# Fitting a nanobody to a Streptomyces carrier domain

What does a nanobody find to hold on this small helical protein? The most distinctive feature is a single glutamate near the end of a target helix, which several binder residues reach at once. The target is a carrier domain-containing protein from Streptomyces, and the sequence used may be one domain of it. Carrier domains shuttle growing chemical chains between enzymes on a flexible, cofactor-derived arm.

Target sequence: MTAAALLEILDDLRARPHAPDRAPVQHAALGYLTALVREGLDLDEQEPIPDDRPIGEVGVDSLLALELGDRIAEDIGVTLSAETLADQPTLRELADRLAAEVPAAAA

Starting nanobody sequence: QVQLQESGGGLVQPGGSLRLSCAASGSISKFSLLGWYRQAPGKQRELVAAILFGSFTLYADSVKGRFTISRDNAKNTVYLQMNSLKPEDTAVYYCTAARILKREVYWGQGTQVTVSS

This is the structural model for those sequences.
């Protein structure tokens, strides 16, 4: 159910004719990743989560990183390698990666 | 555990308006998905509107421009403003809240909306 809602948002954003680049998809991906991290850290909506710091400095440990990777693979069908997460990317870098890898409207 | 209770349903003529409320027994600010689904007799339950990631809104094509989802975190309440109602909007409307990472999903018991002349 939740995966279907996320995919509908991503599909709607990709269908917009005024945004030929990935900016709207990247924005949705960043929102998604930020929400997952907020849940994993048990933070409320008011607490800021910087998108320009390495995820380890945000509080994402190895267990949460595995949870994120599993959830992303299940929700979007994108597999982030253990190397990618271990390289301590920022949330913005991960969002860019997801936006580039979200499947195009396939059959 | 969070309990969700819908209210505000009823009978309304075509073209009318209703505002549904969903009161949560606890904080809604930690949910990555807040939404409304509906189920008409003999049909599958379908998404009507959702707030995702605290700020993104999603609407079914059939209700875009007529329905508006909103929330009030201080009251732990989610709303669905339904304008320009049509007979095809007749259904039981269910509130849902979910934590996507934790795979926790909660549902209300539903409120009936009937649009008939």
């Amino acid at each position: 159910m939740t995966a279907a809602a996320l995919l509908e948002i991503l599909d709607d954003l990709r269908a917009r004719p005024h945004a030929p680049d990935r900016a709207p998809v990247q924005h949705a991906a960043l929102g998604y990743l930020t929400a997952l991290v907020r849940e994993g850290l048990d933070l409320d909506e008011q607490e800021p989560i910087p998108d320009d710091r390495p995820i380890g400095e945000v509080g994402v440990d190895s267990l949460l990183a595995l949870e994120l990777g599993d959830r992303i693979a299940e929700d979007i069908g994108v597999t982030l390698s253990a190397e990618t997460l271990a390289d301590q990317p920022t949330l913005r870098e991960l969002a860019d990666r997801l936006a580039a890898e979200v499947p195009a409207a396939a059959a | 555990q969070v309990q969700l209770q819908e209210s505000g349903g009823g009978l309304v003529q075509p073209g009318g308006s209703l505002r549904l409320s969903c009161a949560a027994s606890g904080s809604i600010s930690k949910f990555s998905l807040l939404g409304w689904y509906r189920q008409a007799p003999g049909k599958q339950r379908e998404l009507v509107a959702a707030i995702l990631f605290g700020s993104f809104t999603l609407y079914a094509d059939s209700v875009k421009g007529r329905f508006t989802i909103s929330r009030d975190n201080a009251k732990n309440t989610v709303y669905l403003q339904m304008n320009s109602l049509k007979p095809e909007d007749t259904a039981v409307y269910y509130c849902t809240a979910a934590r996507i990472l934790k795979r926790e999903v909660y549902w209300g018991q539903g409120t009936q909306v009937t649009v008939s002349s």

Residues are numbered sequentially along each chain, so the nanobody numbers do not follow an antibody scheme. The structures and binding effects described here are computed, not measured, and may be wrong.

The glutamate is the target's E39. In the starting model, the binder's S32 hydrogen-bonds to it, R99 lies against it, and the backbones of I100, L101 and K102 hydrogen-bond to it. Around it the surface is mixed. Y32, A35 and L36 of the target offer a greasy stretch of helix, I9 and A28 offer another greasy area, and D42 and E45 add negative charge. The binder meets all this mainly with its second and third loops, CDR2 and CDR3.

In each trial below, a mutant is compared with the template, meaning the best design so far. A mutant predicted to be better becomes the next template; otherwise the template stays.

## 1. L33Q/R103Q

Problem: I wonder if you could help me understand the effect of L33Q/R103Q on how well the binder recognises the target. In the template, L33 in CDR1 only grazes the target's T2 and A5. R103 in CDR3 forms salt bridges with the target's D70 and E74, but also lies against the target's R71, which carries the same charge.

Solution: Predicted recognition improves, and this mutant becomes the template. Q33 still makes only glancing contact, now with M1, T2 and A5. Q103 gives up both salt bridges and keeps its packing on the target's R71. Relief from the clash of like charges may outweigh the lost salt bridges, but the two edits come together and neither can be credited alone.

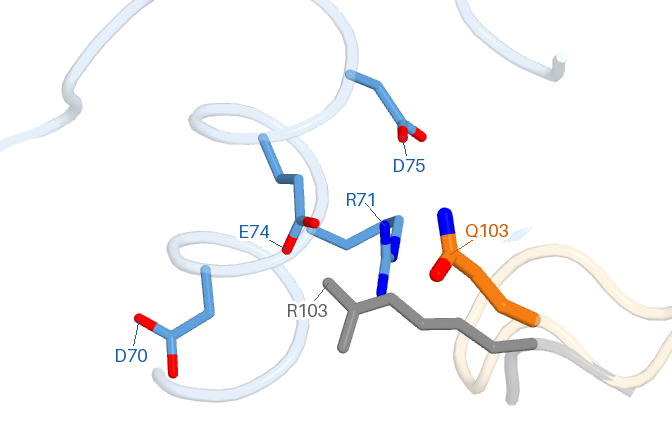
Close-up of R103Q, with the old side chain in gray, the new one in orange, and target residues D70, R71, E74 and D75 in blue. Throughout, dashed lines are the polar contacts of just the one model drawn; some don't hold up in repeat predictions, and the text doesn't count them.

## 2. I100E/L101F

Problem: I100E/L101F: keep or toss, binding-wise? Both residues are in CDR3. I100 nestles against the target's T2, Y32 and L36, and L101 against L36, E39 and E67. The backbones of both hydrogen-bond to the target's E39 and R71.

Solution: Toss; predicted binding worsens by a large margin, and the template stays. The model no longer settles on a trustworthy placement, so there are no new contacts to read. A negative charge at position 100, in a greasy setting close to the target's E39, is a likely problem, though this pair cannot show how much L101F contributes.

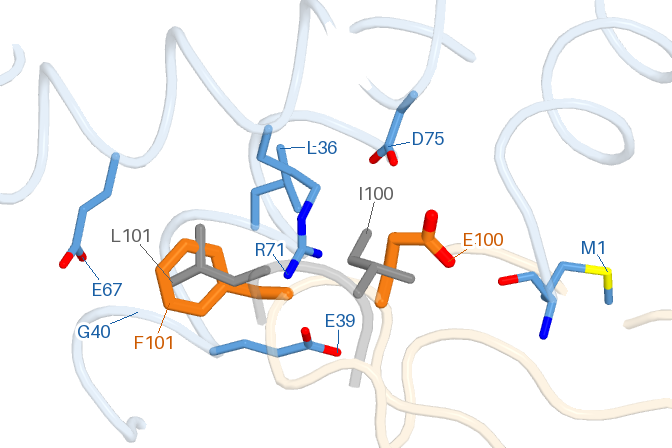
Close-up of I100E and L101F, with target residues M1, L36, E39, G40, E67, R71 and D75.

## 3. I100N

Problem: Will I100N let the binder engage the target more strongly? The template's I100 is the same as before: its side chain rests on the target's T2, Y32 and L36, while its backbone hydrogen-bonds to E39 and R71.

Solution: No, it is predicted to engage far less strongly, and the template is unchanged. Once more the model offers no reliable position for the binder. This edit stands alone, so the loss belongs to position 100. Asparagine has no charge but is polar, which suggests that the greasy surroundings disfavor polarity itself.

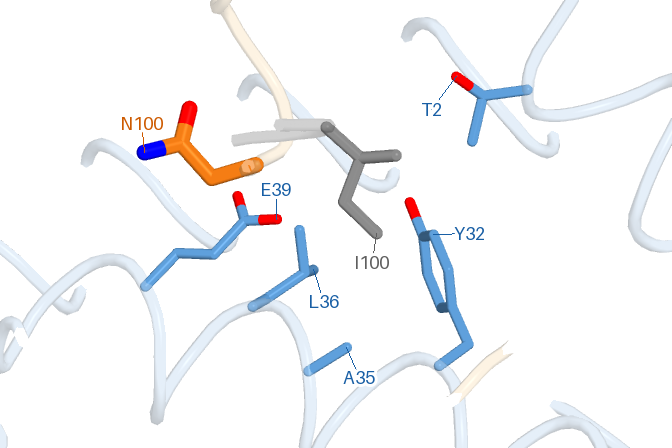
Close-up of I100N, the mutant laid onto the earlier design's pose, with target residues T2, Y32, A35, L36 and E39.

## 4. F53Y/F56Y

Problem: I wonder if you could help me understand the effect of F53Y/F56Y on how well the binder recognises the target. Both phenylalanines are in CDR2. F53 covers the target's L6, I9, G31, Y32 and A35, and F56 covers I9, H27 and A28.

Solution: Predicted recognition looks essentially the same, and the template stays. Y53 loses contact with L6 but keeps the rest. Y56 gives up A28, keeps I9 and H27, and adds a hydrogen bond to H27. Tyrosine is phenylalanine plus one hydroxyl group, so the similar size and aromatic character probably explain the small effect.

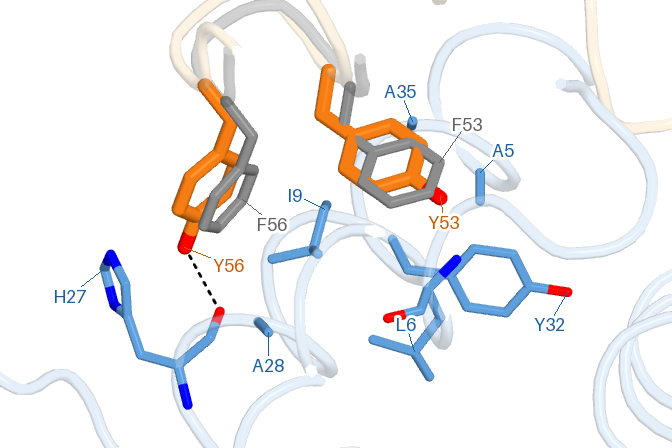
Close-up of F53Y and F56Y, with target residues A5, L6, I9, H27, A28, Y32 and A35.

## 5. L52M/L101Y

Problem: L52M/L101Y: keep or toss, binding-wise? L52 in CDR2 packs against the target's A5 and I9. L101 in CDR3 packs against L36, E39 and E67, with backbone hydrogen bonds to E39 and R71.

Solution: Toss; predicted binding is far worse, and the template holds. M52 touches the same two residues. Y101 actually spreads over more of the target, meeting L36, E39, G40, L64 and L68 and hydrogen-bonding to E67, though its backbone keeps only the bond to E39. Elsewhere, the binder's R71 loses its salt bridge with the target's E45, and K102 loses one with E67. Those lost charge pairs may contribute, but the edits cannot be separated.

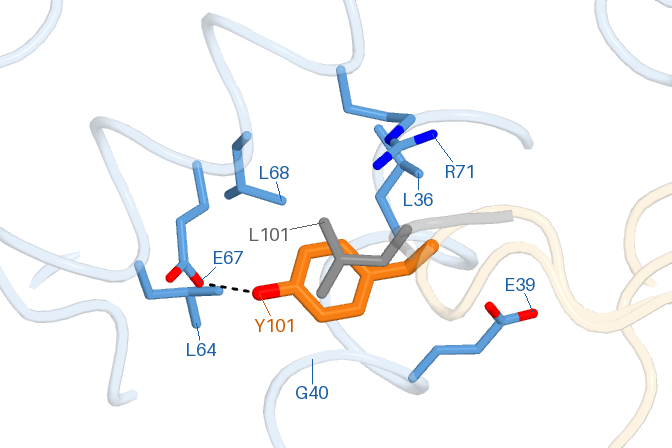
Close-up of L101Y, with target residues L36, E39, G40, L64, E67, L68 and R71.

## 6. I100L

Problem: Will I100L let the binder engage the target more strongly? I100 still packs on the target's T2, Y32 and L36, with its backbone bonded to E39 and R71. Leucine is just as greasy and has the same number of atoms.

Solution: No, less strongly, by prediction, and the template remains. L100 keeps Y32 and L36 but loses T2, and its backbone keeps only the hydrogen bond to E39. The binder's S32 also loses its bond to E39, while R99 gains a salt bridge there. Since the two side chains differ mainly in where they branch, shape probably matters here as well as greasiness.

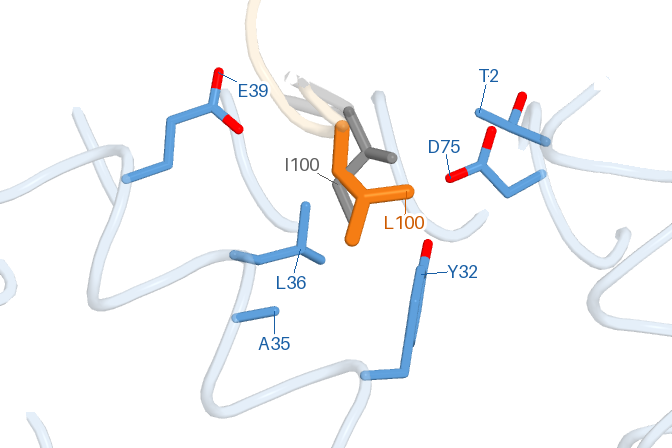
Close-up of I100L, with target residues T2, Y32, A35, L36, E39 and D75.

## 7. F53M

Problem: I wonder if you could help me understand the effect of F53M on how well the binder recognises the target. F53 lies across the target's L6, I9, G31, Y32 and A35.

Solution: Predicted recognition improves, and F53M joins the template. The whole binder shifts. M53 now packs on the target's A35, R38, D44 and E45, K30 in CDR1 hydrogen-bonds to the backbone of D42, and S32 packs on A35 and E39. L52 leaves A5 and I9. Methionine is flexible and lacks a rigid ring, which may allow this new placement; tyrosine, still aromatic, makes little difference at this position when paired with F56Y.

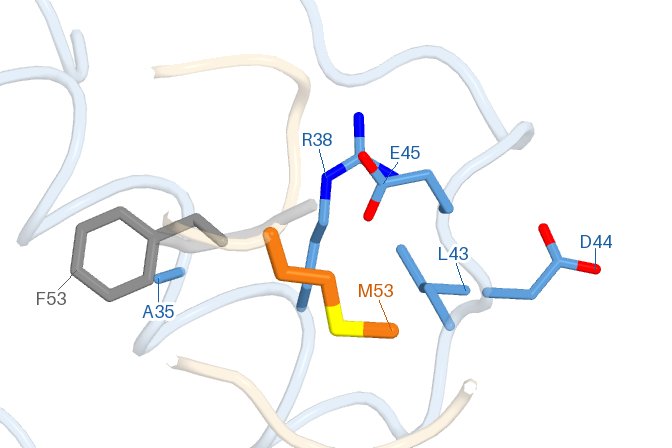
Close-up of F53M, the old binder laid onto the new pose, with target residues A35, R38, L43, D44 and E45.

## 8. F56M/R99Y

Problem: F56M/R99Y: keep or toss, binding-wise? In the shifted template, F56 packs on the target's H27, L30, G31 and T34, and R99 in CDR3 packs on E39.

Solution: Either. Predicted binding is about the same, so the template is not replaced. M56 holds on to H27 and G31 and picks up A28, while Y99 still packs on E39. Both positions keep a good part of their contact, which may be why little changes, although two opposing effects could also cancel.

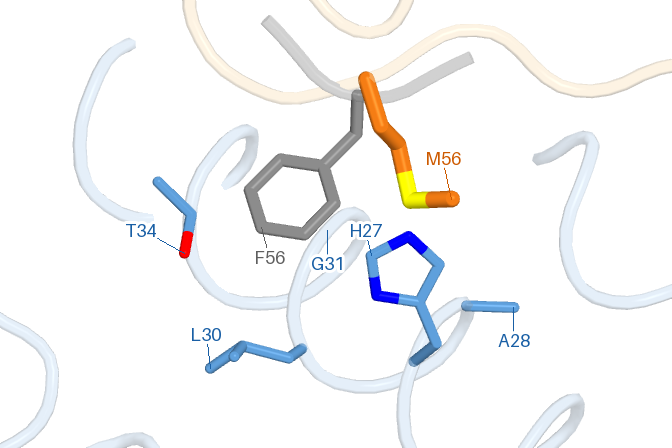
Close-up of F56M, with target residues H27, A28, L30, G31 and T34.

## 9. L58N

Problem: Will L58N let the binder engage the target more strongly? L58, in CDR2, packs on the target's I9 and A28.

Solution: No, far less strongly, according to the prediction, and the template stays. N58 still touches I9, and its side chain gains a hydrogen bond to the backbone of the target's A5, but contact with A28 goes. Nearby, the binder's L47 drops I9 and L52 drops G31 and A35. A polar side chain probably suits this greasy area poorly, and one new hydrogen bond does not appear to compensate.

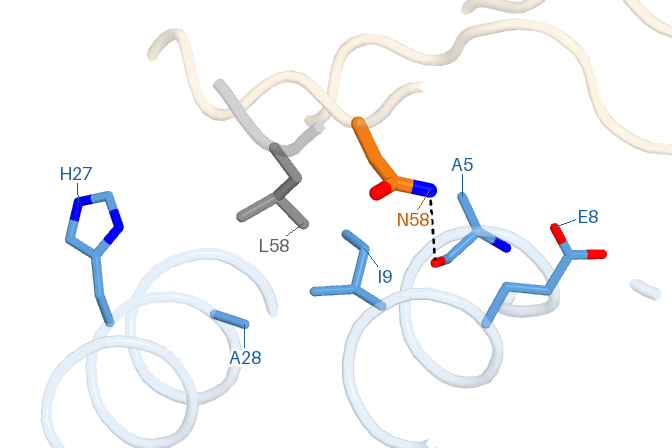
Close-up of L58N, with target residues A5, E8, I9, H27 and A28.

## 10. L52Q

Problem: I wonder if you could help me understand the effect of L52Q on how well the binder recognises the target. Since the shift, L52 packs on the target's G31, Y32 and A35.

Solution: Predicted recognition suffers badly, and the template is kept. Q52 still packs on G31 and its side chain hydrogen-bonds to the backbone of the target's Y32, but packing on Y32 and A35 is gone. I100 also loses its contact with Y32. Glutamine is similar in length to leucine but polar, so the likely cost is the lost greasy contact.

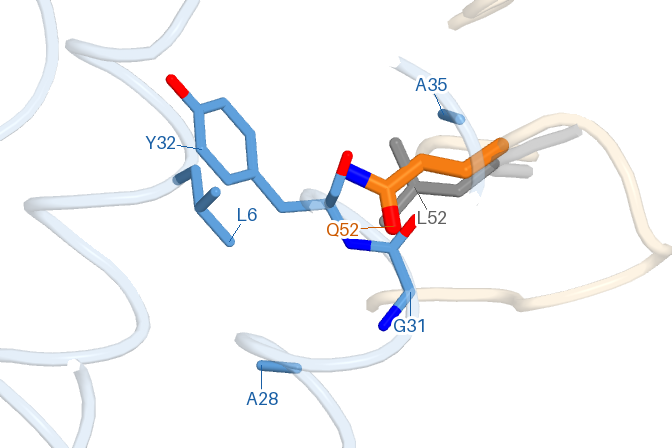
Close-up of L52Q, with target residues L6, A28, G31, Y32 and A35.

## 11. T57H

Problem: T57H: keep or toss, binding-wise? T57 is in CDR2 at the margin of the interface, where it has only a glancing contact with the target's H27.

Solution: Toss; predicted binding worsens, and the template stands. H57 has the same glancing contact with H27. At a distance, I100 swaps Y32 for A4 and L101 gains L68. These contacts do not clearly explain the loss.

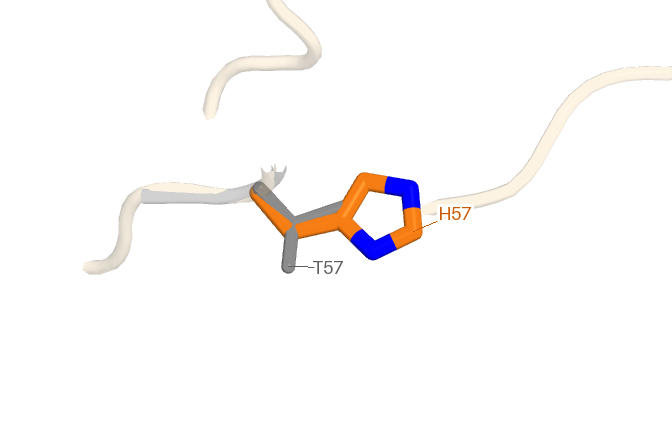
Close-up of T57H, where no target residue is close enough to be drawn.

## 12. Y59Q

Problem: Will Y59Q let the binder engage the target more strongly? Y59, at the end of CDR2, just reaches the target's I9.

Solution: No, about as strongly, by prediction, so the template does not change. Q59 reaches I9 just as lightly. Elsewhere I100 gains A4 and F56 loses T34. A side chain with so little contact probably has little to lose.

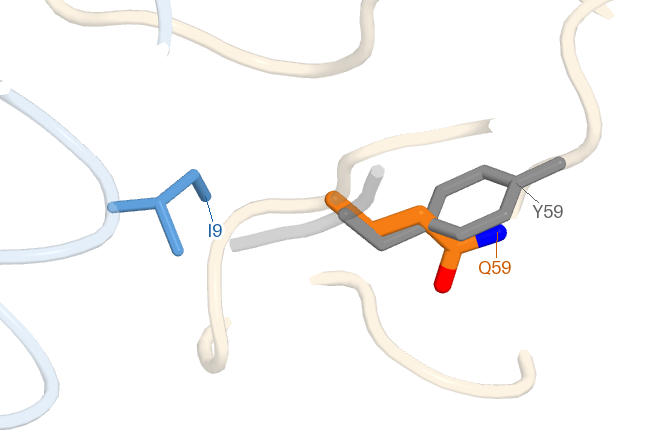
Close-up of Y59Q, with target residue I9.

## 13. L52F/L101F

Problem: I wonder if you could help me understand the effect of L52F/L101F on how well the binder recognises the target. L52 packs on the target's G31, Y32 and A35. L101 packs on L36, E39, E67 and R71, with a backbone hydrogen bond to E39.

Solution: Predicted recognition suffers, and the template remains. F52 touches the same three residues. F101 covers more, namely L36, E39, G40, L64, E67 and L68, and its backbone bonds to both E39 and R71. Yet K30 loses its hydrogen bond to the backbone of D42, and M53 loses A35. The added bulk may disturb neighboring contacts, but the trial does not say which phenylalanine is responsible.

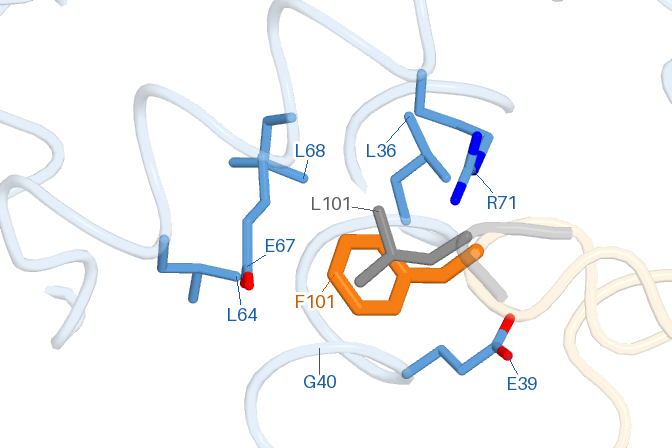
Close-up of L101F, with target residues L36, E39, G40, L64, E67, L68 and R71.

## 14. I100K/Q103F

Problem: I100K/Q103F: keep or toss, binding-wise? I100 now packs on the target's A3, Y32 and L36, with its backbone bonded to E39. Q103 packs on and hydrogen-bonds to the target's R71.

Solution: Toss; predicted binding falls a long way, and the template is retained. No dependable placement emerges, so new contacts cannot be described. A charged lysine in the greasy setting of I100 is a plausible cause, even with E39 nearby, but Q103F is not tested separately.

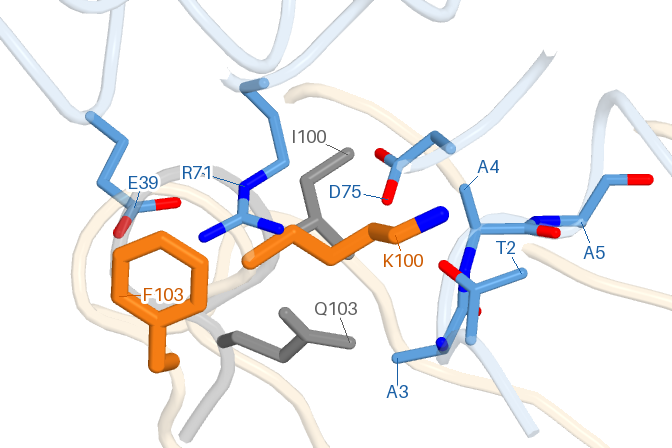
Close-up of I100K and Q103F, the mutant laid onto the earlier design's pose, with target residues T2, A3, A4, A5, E39, R71 and D75.

## 15. A50D/G54S

Problem: Will A50D/G54S let the binder engage the target more strongly? A50 grazes the target's A5, and the backbone of G54 hydrogen-bonds to E45. Both are CDR2 positions.

Solution: No, the prediction is far less strongly, and the template stays. D50 still only grazes A5. S54 packs on E45 but no longer has the backbone hydrogen bond. The binder's L47 loses A5 and I9, and L52 loses G31. A negative charge placed among greasy contacts may be costly, though the lost bond at position 54 could matter too.

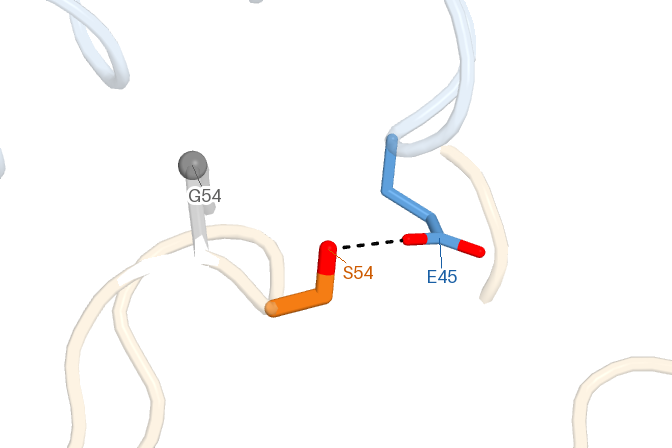
Close-up of G54S, the old binder laid onto the new pose, with target residue E45.

## 16. L58F

Problem: I wonder if you could help me understand the effect of L58F on how well the binder recognises the target. L58 packs on the target's I9 and A28, as it does before the L58N edit.

Solution: Predicted recognition improves, and L58F enters the template. F58 keeps I9, leaves A28, and reaches D12 and L13. Around it, Y37 gains a hydrogen bond to E8, F56 regains A28, and the backbone of Y59 bonds to R16. Phenylalanine is larger than leucine and still greasy, so it probably fills this area better.

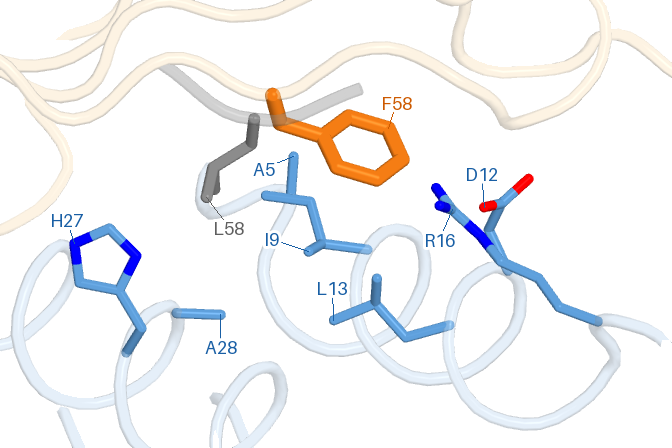
Close-up of L58F, with target residues A5, I9, D12, L13, R16, H27 and A28.

## 17. Y59G

Problem: Y59G: keep or toss, binding-wise? Y59 now has a backbone hydrogen bond to the target's R16, and glycine removes its whole side chain.

Solution: Either. Predicted binding is about the same, and the template carries on as it is. G59 keeps the bond to R16. That bond comes from the backbone, which probably explains why the side chain can be spared.

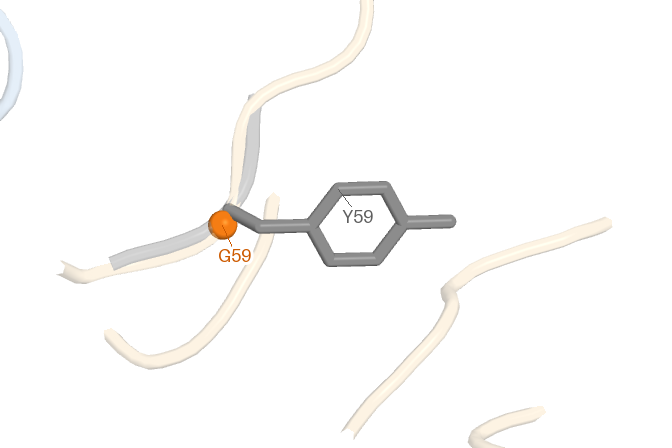
Close-up of Y59G, where no target residue is close enough to be drawn.

## 18. I100H

Problem: Will I100H let the binder engage the target more strongly? I100 packs on the target's A3, A4, Y32 and L36, and its backbone bonds to E39.

Solution: No, far less strongly, as predicted, and the template stays. The model again finds no convincing position for the binder. Histidine is a polar ring, and its polarity is the likeliest fault in this greasy setting.

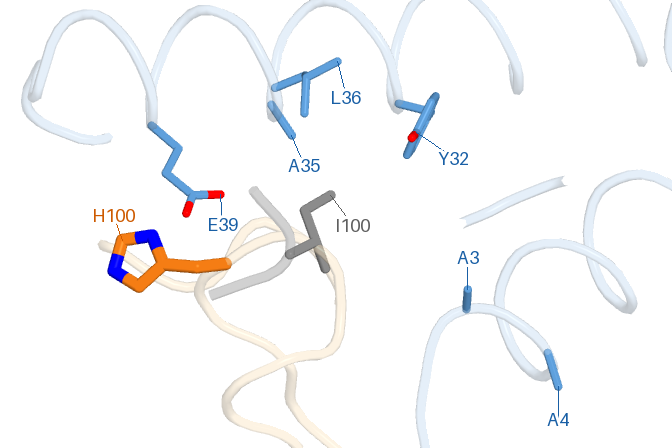
Close-up of I100H, with target residues A3, A4, Y32, A35, L36 and E39.

## 19. K102R

Problem: I wonder if you could help me understand the effect of K102R on how well the binder recognises the target. K102 in CDR3 has a backbone hydrogen bond to the target's E39.

Solution: Predicted recognition looks essentially the same, and the template is not replaced. R102 keeps that backbone bond. Both side chains are long and positively charged, so little of the chemistry changes.

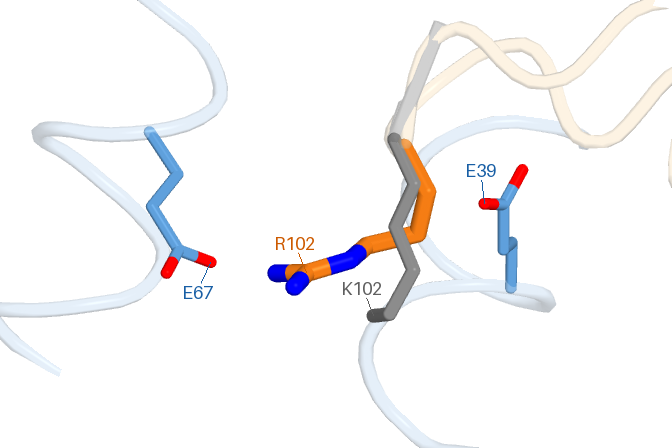
Close-up of K102R, with target residues E39 and E67.

## The design that remains

The best design overall is the L58F mutant from trial 16. It differs from the start by L33Q, R103Q, F53M and L58F, and is predicted to bind far better than the start.

Final nanobody sequence: QVQLQESGGGLVQPGGSLRLSCAASGSISKFSQLGWYRQAPGKQRELVAAILMGSFTFYADSVKGRFTISRDNAKNTVYLQMNSLKPEDTAVYYCTAARILKQEVYWGQGTQVTVSS

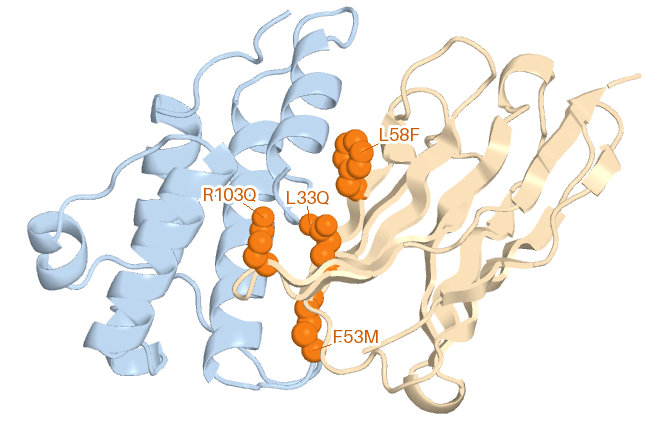
The whole final complex, with the target in pale blue, the binder in pale orange, and the side chains that differ from the start as orange spheres.

## What this target wants from a binder

The predictions favor a greasy core with polar and charged contacts around it. Position 100 is the most demanding: isoleucine fits against A3, A4, Y32 and L36 of the target, polar or charged replacements do very badly, and even leucine is worse. Position 52 favors leucine over glutamine, while methionine and phenylalanine there are tried only alongside changes at 101. Leucine also looks safest at 101, but its larger aromatic replacements always come with another edit, so that lesson is tentative.

Position 58 wants a large greasy side chain, with phenylalanine ahead of leucine and asparagine far behind. Position 53 favors flexible methionine, which lies beside R38, D44 and E45. Glutamine at 33 and 103 is favored as a pair.

Around this core, the target's acidic residues offer partners for the binder: E39 for S32, R99 and the CDR3 backbone, D42 for K30, and E45 for R71 and N73. Positions 59 and 102 tolerate the changes tried, and 56 appears to as well, though only in paired edits. Best avoided are polar side chains at the greasy positions, the A50D/G54S pair, and T57H, whose predicted cost remains unexplained.